The target is an RNA-binding protein from Bacteroidota, or possibly one domain of it: MYYYVLSDSVIVTMNILVSNLSANIIADDLVTLFSVYGSVSFAAIVRDKKSGRSKGRAFLEMPHDAQGEQAILALNHSLLDGMEMLVQEIIYKPGEFNN

The starting binder is a nanobody: QVQLQESGGGLVQAGGSLTLSCAVSGLTLSTYSMGWFRQAPGKEREFVAAINRSDGSTYYTDSVKGRFTISRDNAKNTVFLQMNSLKPEDTAVYYCAATWASSIALLPFEDIYKYWGQGTQVTVSS

Modelled complex:
Amino acid sequence: MYYYVLSDSVIVTMNILVSNLSANIIADDLVTLFSVYGSVSFAAIVRDKKSGRSKGRAFLEMPHDAQGEQAILALNHSLLDGMEMLVQEIIYKPGEFNN
Amino acid sequence: QVQLQESGGGLVQAGGSLTLSCAVSGLTLSTYSMGWFRQAPGKEREFVAAINRSDGSTYYTDSVKGRFTISRDNAKNTVFLQMNSLKPEDTAVYYCAATWASSIALLPFEDIYKYWGQGTQVTVSS
């Protein structure tokens, strides 16, 4: 399940990887949780193509990097559905995408 | 109902050119980031190119940069992949895909794309 909200603001987007998620967590759960810290413009759970099962990882976009920094600080290593959720920034690496 | 339909594939000699099209229905193209992926026989599907919904900027995997160009025509609801200077290693089934993600860091990851086409075969002979 994908969550999205369109934004046309000129901002520095923070890209977040969440890992060690319980298989019961859906994208809406993460949007609810991260929205405490600011705007969430995208969330997706990584799923196995064949089975549809969660791989325990998710990607998020937060349009305002300061809000994303606060979310990472507050949520990294916190418990969610009995598992220690890991939250970290994805940083674009020069040369990896030729842009 | 969202549908993505690729076309324009075929057999081409090395050094040649092809243009792939992805006709989109059931969504407004300008509100999605669009990507092209390819899968060669026996290999994992890999990222080729993307166009970002937020600013229209384009991104390419290293092996196609300077040879391939992604573009879109929002009035026709169609995405294109212009492929020049084709090499045998470009042989693959090519897929178009759509996502709401708006960040360069996420566009290469196939896992974030919600809608996918059925693919079109490109075969480059030496």

The site combines target strand residues, including Asn15, Phe42, Phe59 and Glu61, with loop residues such as Val46, Lys49 and Ile90 through Pro94. Numbering runs sequentially along each chain, not by an antibody scheme. All structures and outcomes here are computed, and none is measured in the lab.

Each trial modifies the best design so far and is compared with it. Substitutions lie in the nanobody's third binding loop, CDR3, unless noted.

## Trial 1

Should we expect p.Ala105Ile with p.Phe109Tyr to boost binding? Yes, a boost is predicted, and both carry forward. Ala105 touches only target Asn15, while the longer isoleucine also reaches Ile90 and Tyr92. Tyr109 keeps the old ring's contact with target Phe59. Added hydrophobic packing may help, though neither substitution is tested alone.

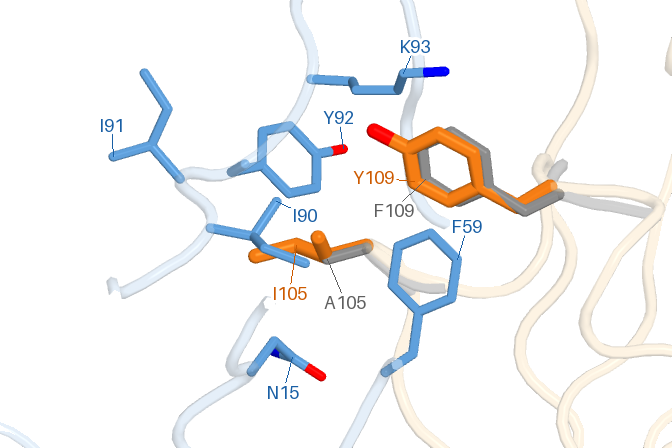
Substitutions p.Ala105Ile and p.Phe109Tyr near target Asn15, Phe59, Ile90 and Tyr92, with old side chains gray, new ones orange and target residues blue. Only one of the repeated predictions is pictured each time, with dashes for its possible hydrogen bonds; the description keeps to bonds found in a majority of the models.

## Trial 2

Is binding stronger or weaker with p.Tyr59Phe, in CDR2, plus p.Ile104Leu and p.Leu106Phe? Weaker, by prediction. Binder residue 59 shifts from target Phe97 to Pro94, which the previously unengaged position 104 now grazes. Phe106 keeps leucine's contacts with target Asn15, Phe42, Phe59 and Glu61, adding Leu60 and Ile90. However, binder Glu110 loses its salt bridge to target Lys49, and binder Ile112 leaves target Phe59, so the bulkier ring may disturb its neighbors.

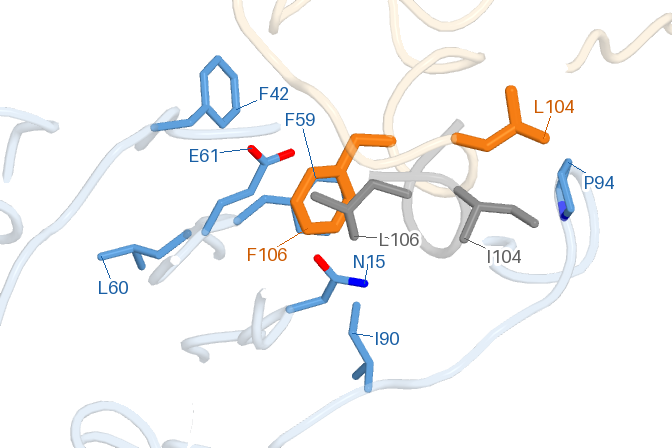
Substitutions p.Leu106Phe and p.Ile104Leu near target Phe42, Phe59 and Pro94.

## Trial 3

Are p.Ala101Gly, p.Ser102Thr and p.Leu106Phe together predicted to be an improvement? No, they are a large step backward, with no reliable placement on the target. Beforehand, Ala101 rests on target Phe42, Ser102 hydrogen-bonds to target Glu61, and Leu106 sits centrally. Glycine's flexibility, threonine's branch or the ring's bulk could each be responsible.

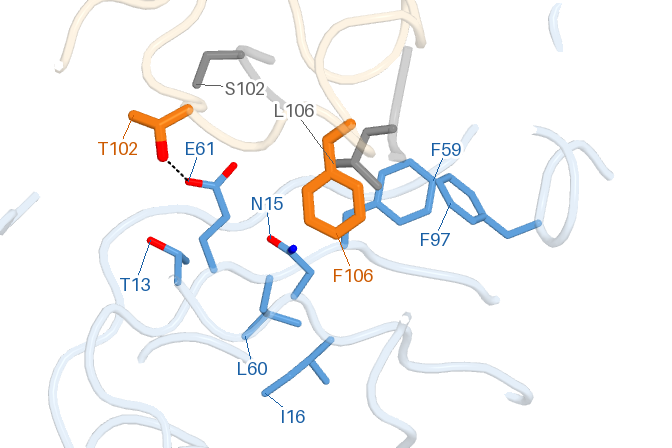
Substitutions p.Leu106Phe and p.Ser102Thr near target Asn15, Phe59 and Glu61.

## Trial 4

Does p.Pro108Phe bring about stronger binding? Yes, predicted binding is much stronger, and Phe108 is kept. Proline has no lasting contact here, whereas phenylalanine lies against target Lys93 and Pro94. Binder Tyr109 also gains Pro94 and a hydrogen bond to the target's Tyr92 backbone, although Ile105 loosens from target Asn15 and Ile90. An aromatic face plausibly suits the proline ring and lysine's hydrocarbon stem, and removing the binder's proline may let CDR3 settle.

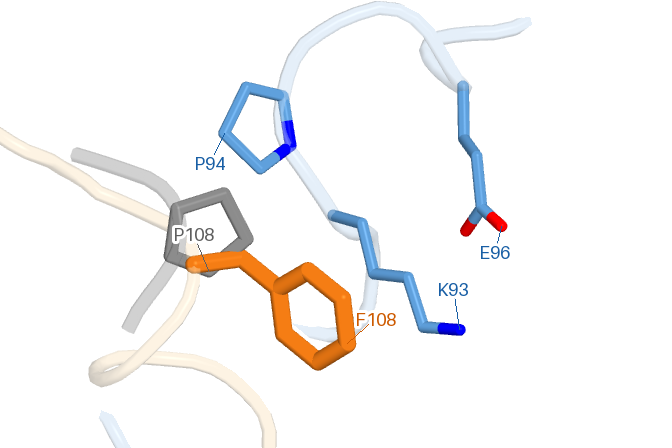
Substitution p.Pro108Phe near target Lys93 and Pro94.

## Trial 5

If the p.Ile112Met variant were built, would it beat the best design so far? Probably not; it is predicted to fall far short, with no dependable bound structure. Ile112 nestles against target Phe42 and Phe59. Methionine is also hydrophobic, but its longer, unbranched chain may fit those rings poorly.

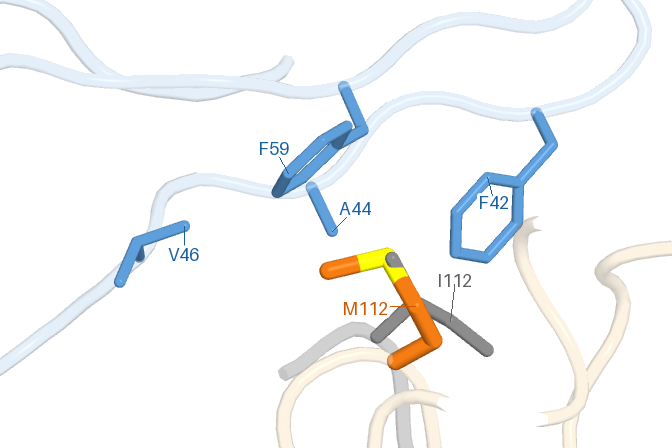
Substitution p.Ile112Met near target Phe42 and Phe59.

## Trial 6

Would you rate p.Ser103Arg with p.Asp111Thr as positive, negative or null for affinity? Strongly negative, most likely, and the modelled complex becomes uncertain. Ser103 hydrogen-bonds to target Asn15 and, through a backbone bond, to Glu61, while Asp111 lies against target Val46 and Phe59. Arginine may crowd the serine's niche, but this trial cannot separate the two effects.

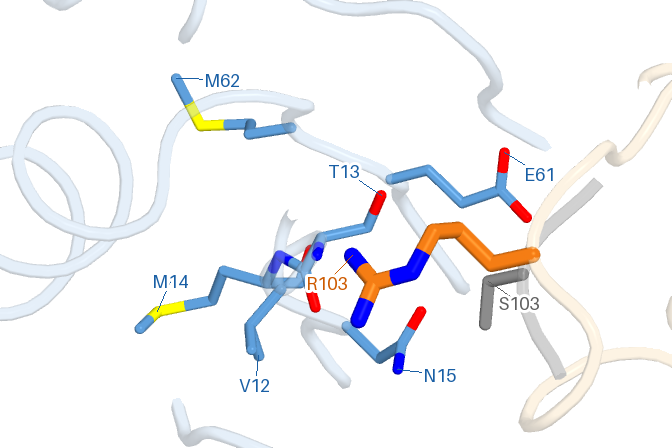
Substitution p.Ser103Arg, overlaid on the earlier design's pose, near target Thr13, Asn15 and Glu61.

## Trial 7

Should we expect a boost from p.Ser102Thr with p.Tyr109Gln? No, expect a steep decline, with no convincing bound pose. Tyr109 spans target Phe59, Ile90, Lys93 and Pro94 and bonds to the Tyr92 backbone. Glutamine can hydrogen-bond but lacks that broad face. Threonine might also upset Ser102's bonds to target Glu61.

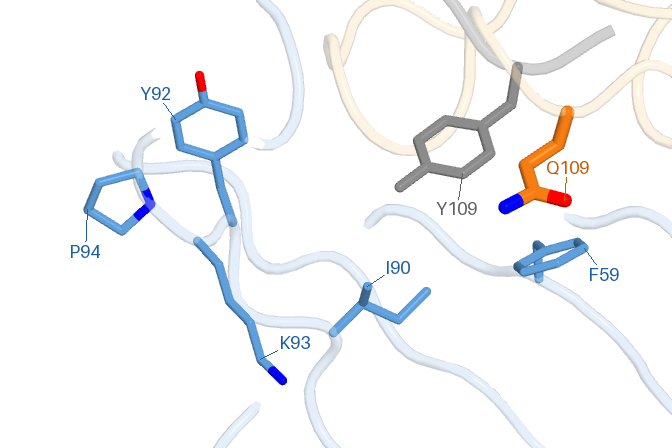
Substitution p.Tyr109Gln near target Phe59, Ile90, Tyr92 and Pro94.

## Trial 8

Which word fits binding with p.Ala101Gly, p.Leu106Phe and p.Phe108Val: stronger or weaker? Far weaker, in the prediction, and the nanobody's position is unresolved. Valine probably cannot cover target Lys93 and Pro94 as Phe108 does. The other two substitutions, both beside target Phe42, also appear in trial 3, so the cause stays open.

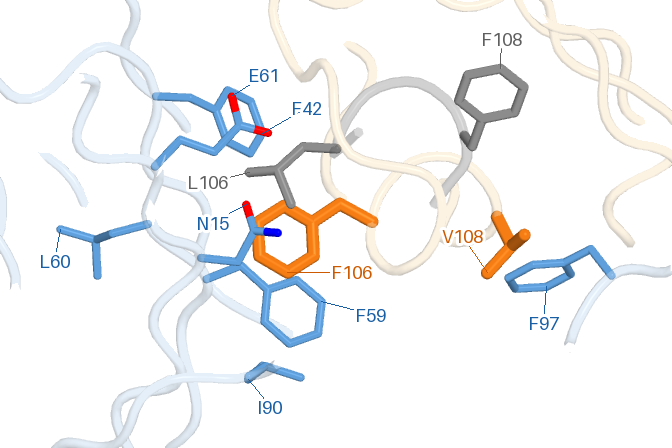
Substitutions p.Leu106Phe and p.Phe108Val near target Asn15, Phe42, Phe59 and Phe97.

## Trial 9

Is p.Ser103Arg alone predicted to improve on the best design so far? No, it is a major setback, again without a trustworthy pose, and enough to account for trial 6. Arginine might seem a natural partner for target Glu61, but serine's spot among target Thr13, Asn15 and Glu61 appears too tight for it.

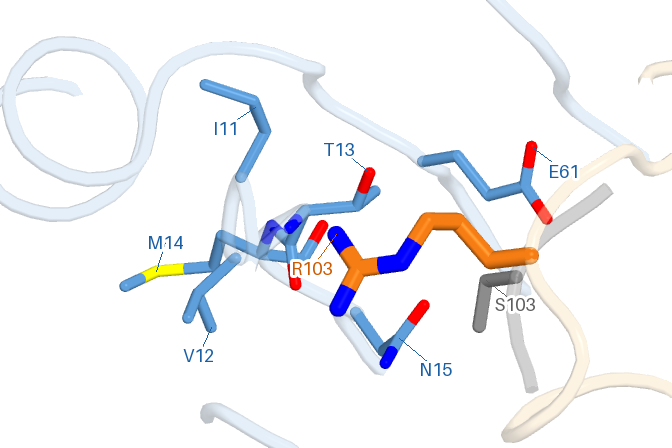
Substitution p.Ser103Arg, superposed on the earlier design's pose, beside target Thr13, Asn15 and Glu61.

## Trial 10

Does p.Ile112Phe strengthen binding? No, predicted binding weakens sharply, and no clear docking emerges. A ring could in principle stack with target Phe42 and Phe59, which isoleucine touches. Taken with the methionine result, this suggests room only for a compact side chain.

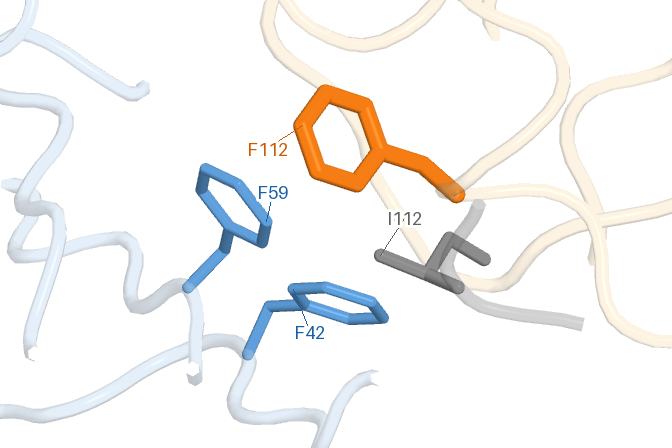
Substitution p.Ile112Phe beside target Phe42 and Phe59.

## Trial 11

Would a variant with p.Ile105Leu, p.Leu106Phe and p.Asp111Tyr outdo the best design so far? Probably not; it trails badly in the prediction and has no settled pose. Ile105 only brushes the target, but Leu106 and Asp111 both sit against target Phe59. Two new rings there may overfill the interface.

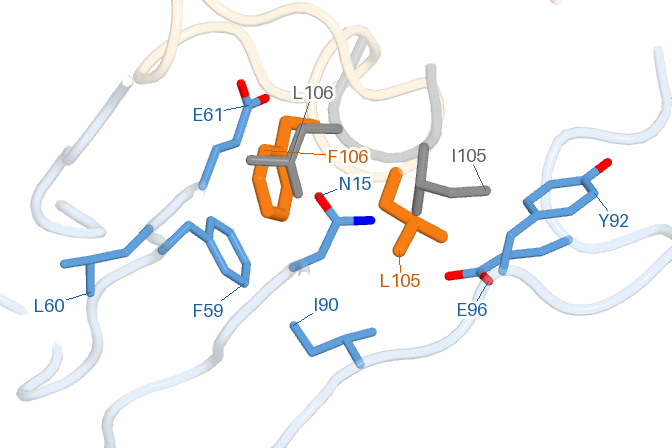
Substitutions p.Leu106Phe and p.Ile105Leu near target Asn15, Phe59, Ile90 and Tyr92.

## Trial 12

Are p.Trp100Leu and p.Phe108Asp together positive, negative or null for affinity? Heavily negative, by prediction, leaving the bound arrangement in doubt. Trp100 contacts target Phe42, and Phe108 covers target Lys93 and Pro94. Aspartate could pair with the lysine but offers little nonpolar surface, a plausible problem that this pairing does not isolate.

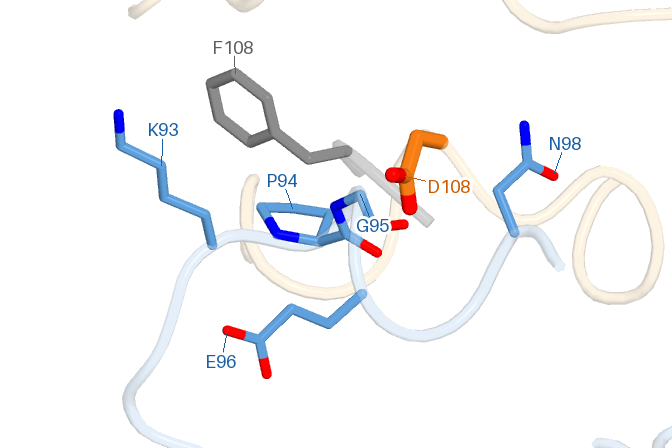
Substitution p.Phe108Asp near target Lys93, Pro94 and Glu96.

## Trial 13

Should we expect p.Trp100Arg, p.Ile104Val and p.Ile112Val to boost binding? Yes, a gain is likely, and all three carry forward. Arg100 takes over tryptophan's contact with target Phe42, position 104 still has no regular partner, and Val112 retains target Phe42 and Phe59. Arginine can lie favorably against an aromatic ring, and valine keeps isoleucine's branching, but the unchanged contacts do not explain the gain.

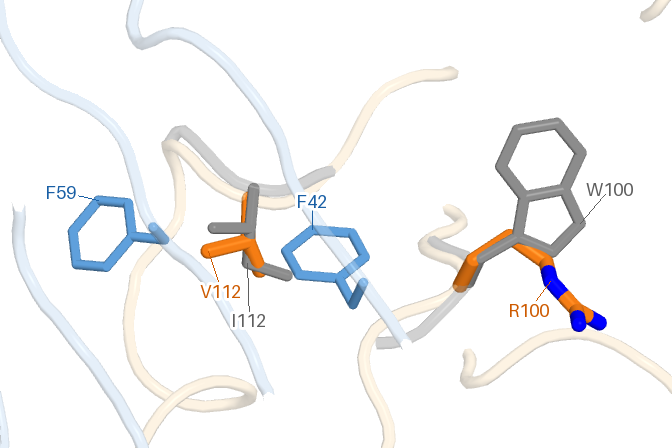
Substitutions p.Ile112Val and p.Trp100Arg near target Phe42 and Phe59.

## Trial 14

Is binding stronger or weaker with p.Ser103His? Much weaker, as modelled. Histidine keeps the backbone hydrogen bond to target Glu61 and presses against target Thr13 and Asn15, but loses serine's hydrogen bond to Asn15. As with arginine, a larger polar group seems unable to replace the small hydroxyl.

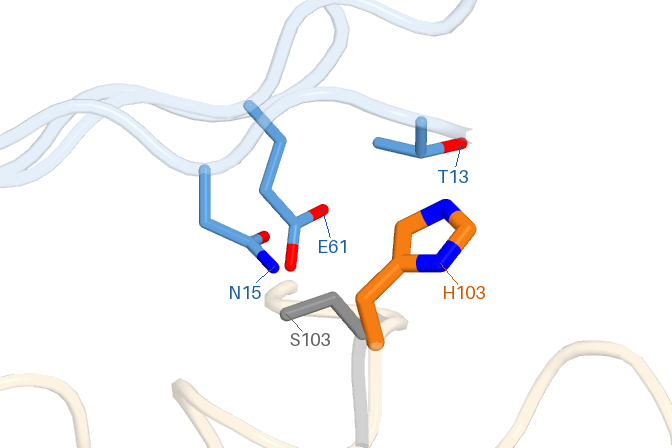
Substitution p.Ser103His near target Thr13, Asn15 and Glu61.

## Trial 15

Is p.Ile105Val with p.Asp111Ala predicted to be an improvement? No, it is a long step backward. Val105 trades isoleucine's several light touches for contact with target Ile90, and Ala111 keeps target Val46 but loses Phe59. Binder Arg100, Phe108 and Tyr109 lose target Phe42, Lys93 and Ile90, respectively. The smaller side chains may unseat the loop, despite a regained salt bridge between binder Glu110 and target Lys49.

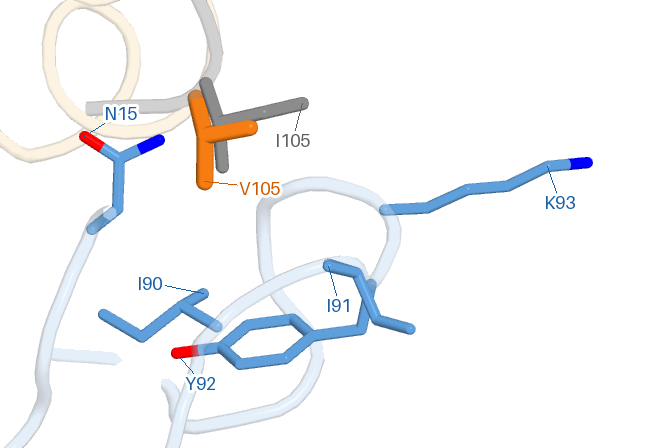
Substitution p.Ile105Val near target Asn15, Ile90 and Tyr92.

## Trial 16

Do p.Ser102Lys and p.Ile105Leu bring about stronger binding? No, predicted binding roughly matches the best design so far, and neither is kept. Lys102 retains the backbone hydrogen bond to target Glu61 but loses serine's side-chain bond. Leu105 sits more firmly than isoleucine against target Asn15 and Ile90 through Lys93, and binder framework Arg45 no longer lies near the like-charged target Lys49. Gains and losses may cancel.

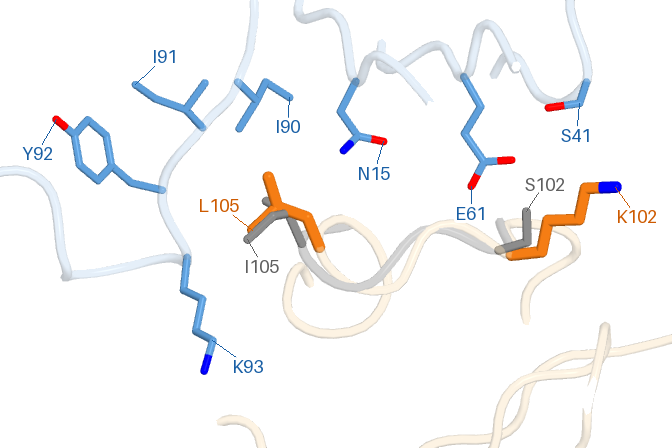
Substitutions p.Ile105Leu and p.Ser102Lys near target Asn15, Glu61, Ile90 and Tyr92.

## Trial 17

If built, would a variant with p.Arg100Ala and p.Phe108Leu bind better? Probably not; it is predicted to fall short. Ala100 still touches target Phe42, but Leu108 loses phenylalanine's hold on target Lys93 and Pro94. That suggests ring shape matters beyond hydrophobicity, although removing arginine may contribute.

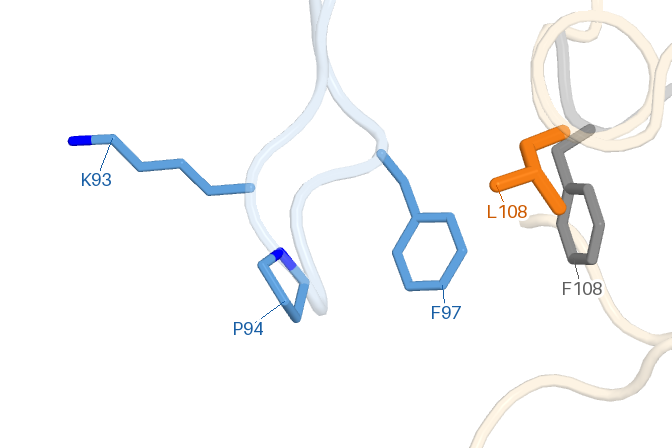
Substitution p.Phe108Leu near target Lys93, Pro94 and Phe97.

## Trial 18

How do p.Ala101Trp, p.Ile105Asp and p.Asp111Ala rate for affinity: positive, negative or null? Very negative, most likely, with no credible pose. Tryptophan may not fit where Ala101 meets target Phe42, aspartate puts a charge near target Ile90, and alanine shortens a side chain that reaches target Phe59. Any of these could matter.

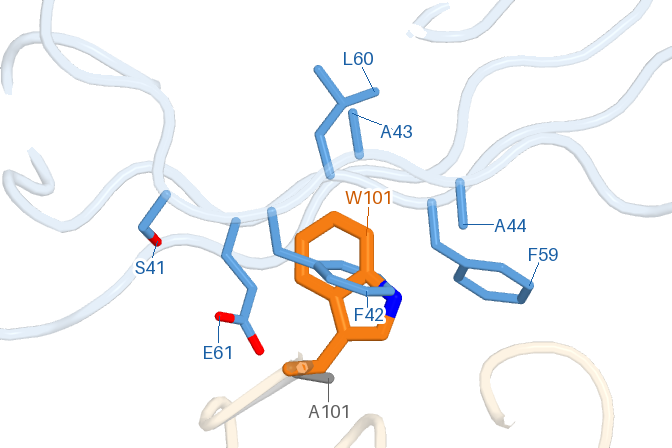
Substitution p.Ala101Trp, laid onto the earlier design's pose, near target Ser41, Phe42 and Glu61.

## Trial 19

Should we expect p.Tyr109Leu with p.Val112Ile to raise affinity? No, expect a large drop. Leu109 keeps target Phe59 and picks up Phe97, but gives up Ile90, Lys93, Pro94 and the Tyr92 backbone bond. Ile112 makes the same contacts as valine and works in earlier designs, so losing tyrosine is the likelier cause.

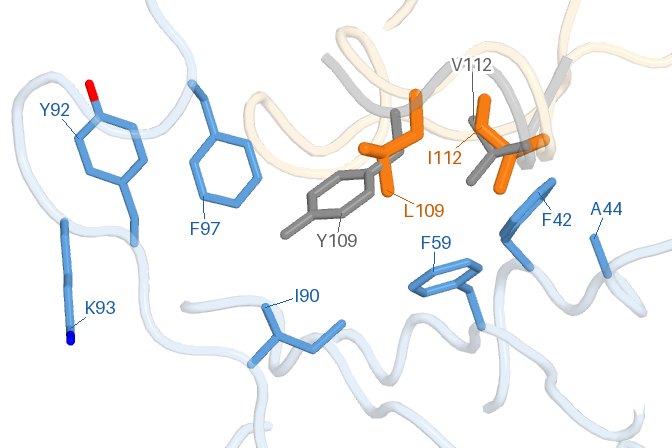
Substitutions p.Tyr109Leu and p.Val112Ile near target Phe42, Phe59, Ile90 and Tyr92.

## What this target wants

The best design overall comes from trial 13 and is predicted to bind far better than the start, with a confidently modelled interface: QVQLQESGGGLVQAGGSLTLSCAVSGLTLSTYSMGWFRQAPGKEREFVAAINRSDGSTYYTDSVKGRFTISRDNAKNTVFLQMNSLKPEDTAVYYCAATRASSVILLFYEDVYKYWGQGTQVTVSS

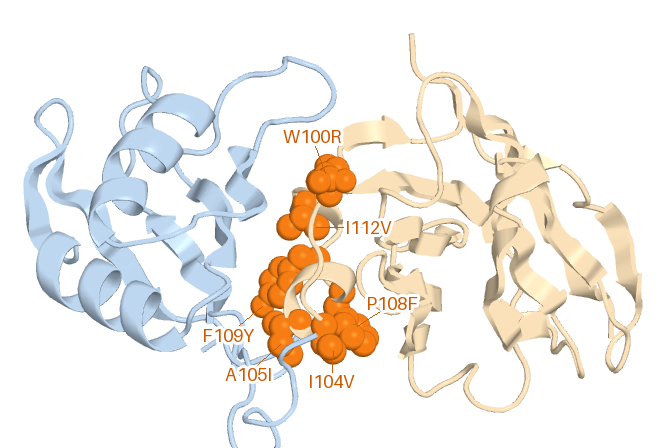
The final complex, with the target pale blue, the binder pale orange and side chains that differ from the start as orange spheres.

The predictions favor a CDR3 that covers target Phe42 and Phe59 with modest side chains: Ala101, Leu106 and a compact, branched valine or isoleucine at 112. Binder Arg100 and Asp111 flank this patch, touching target Phe42 and Val46, respectively. Rings are favored toward the target's Ile90 to Pro94 loop, where binder Phe108 gives the clearest single gain and Tyr109 supplies both packing and a hydrogen bond. At target Asn15 and Glu61, the preference is for small, polar Ser103. Binder positions 102 and 105 look more adaptable, accepting lysine and leucine together.

The predictions argue against arginine or histidine at binder position 103, and methionine or phenylalanine at 112. On evidence from combined substitutions only, they also discourage phenylalanine at 106, changing Ala101 or Asp111, and giving up the ring at 108 or 109.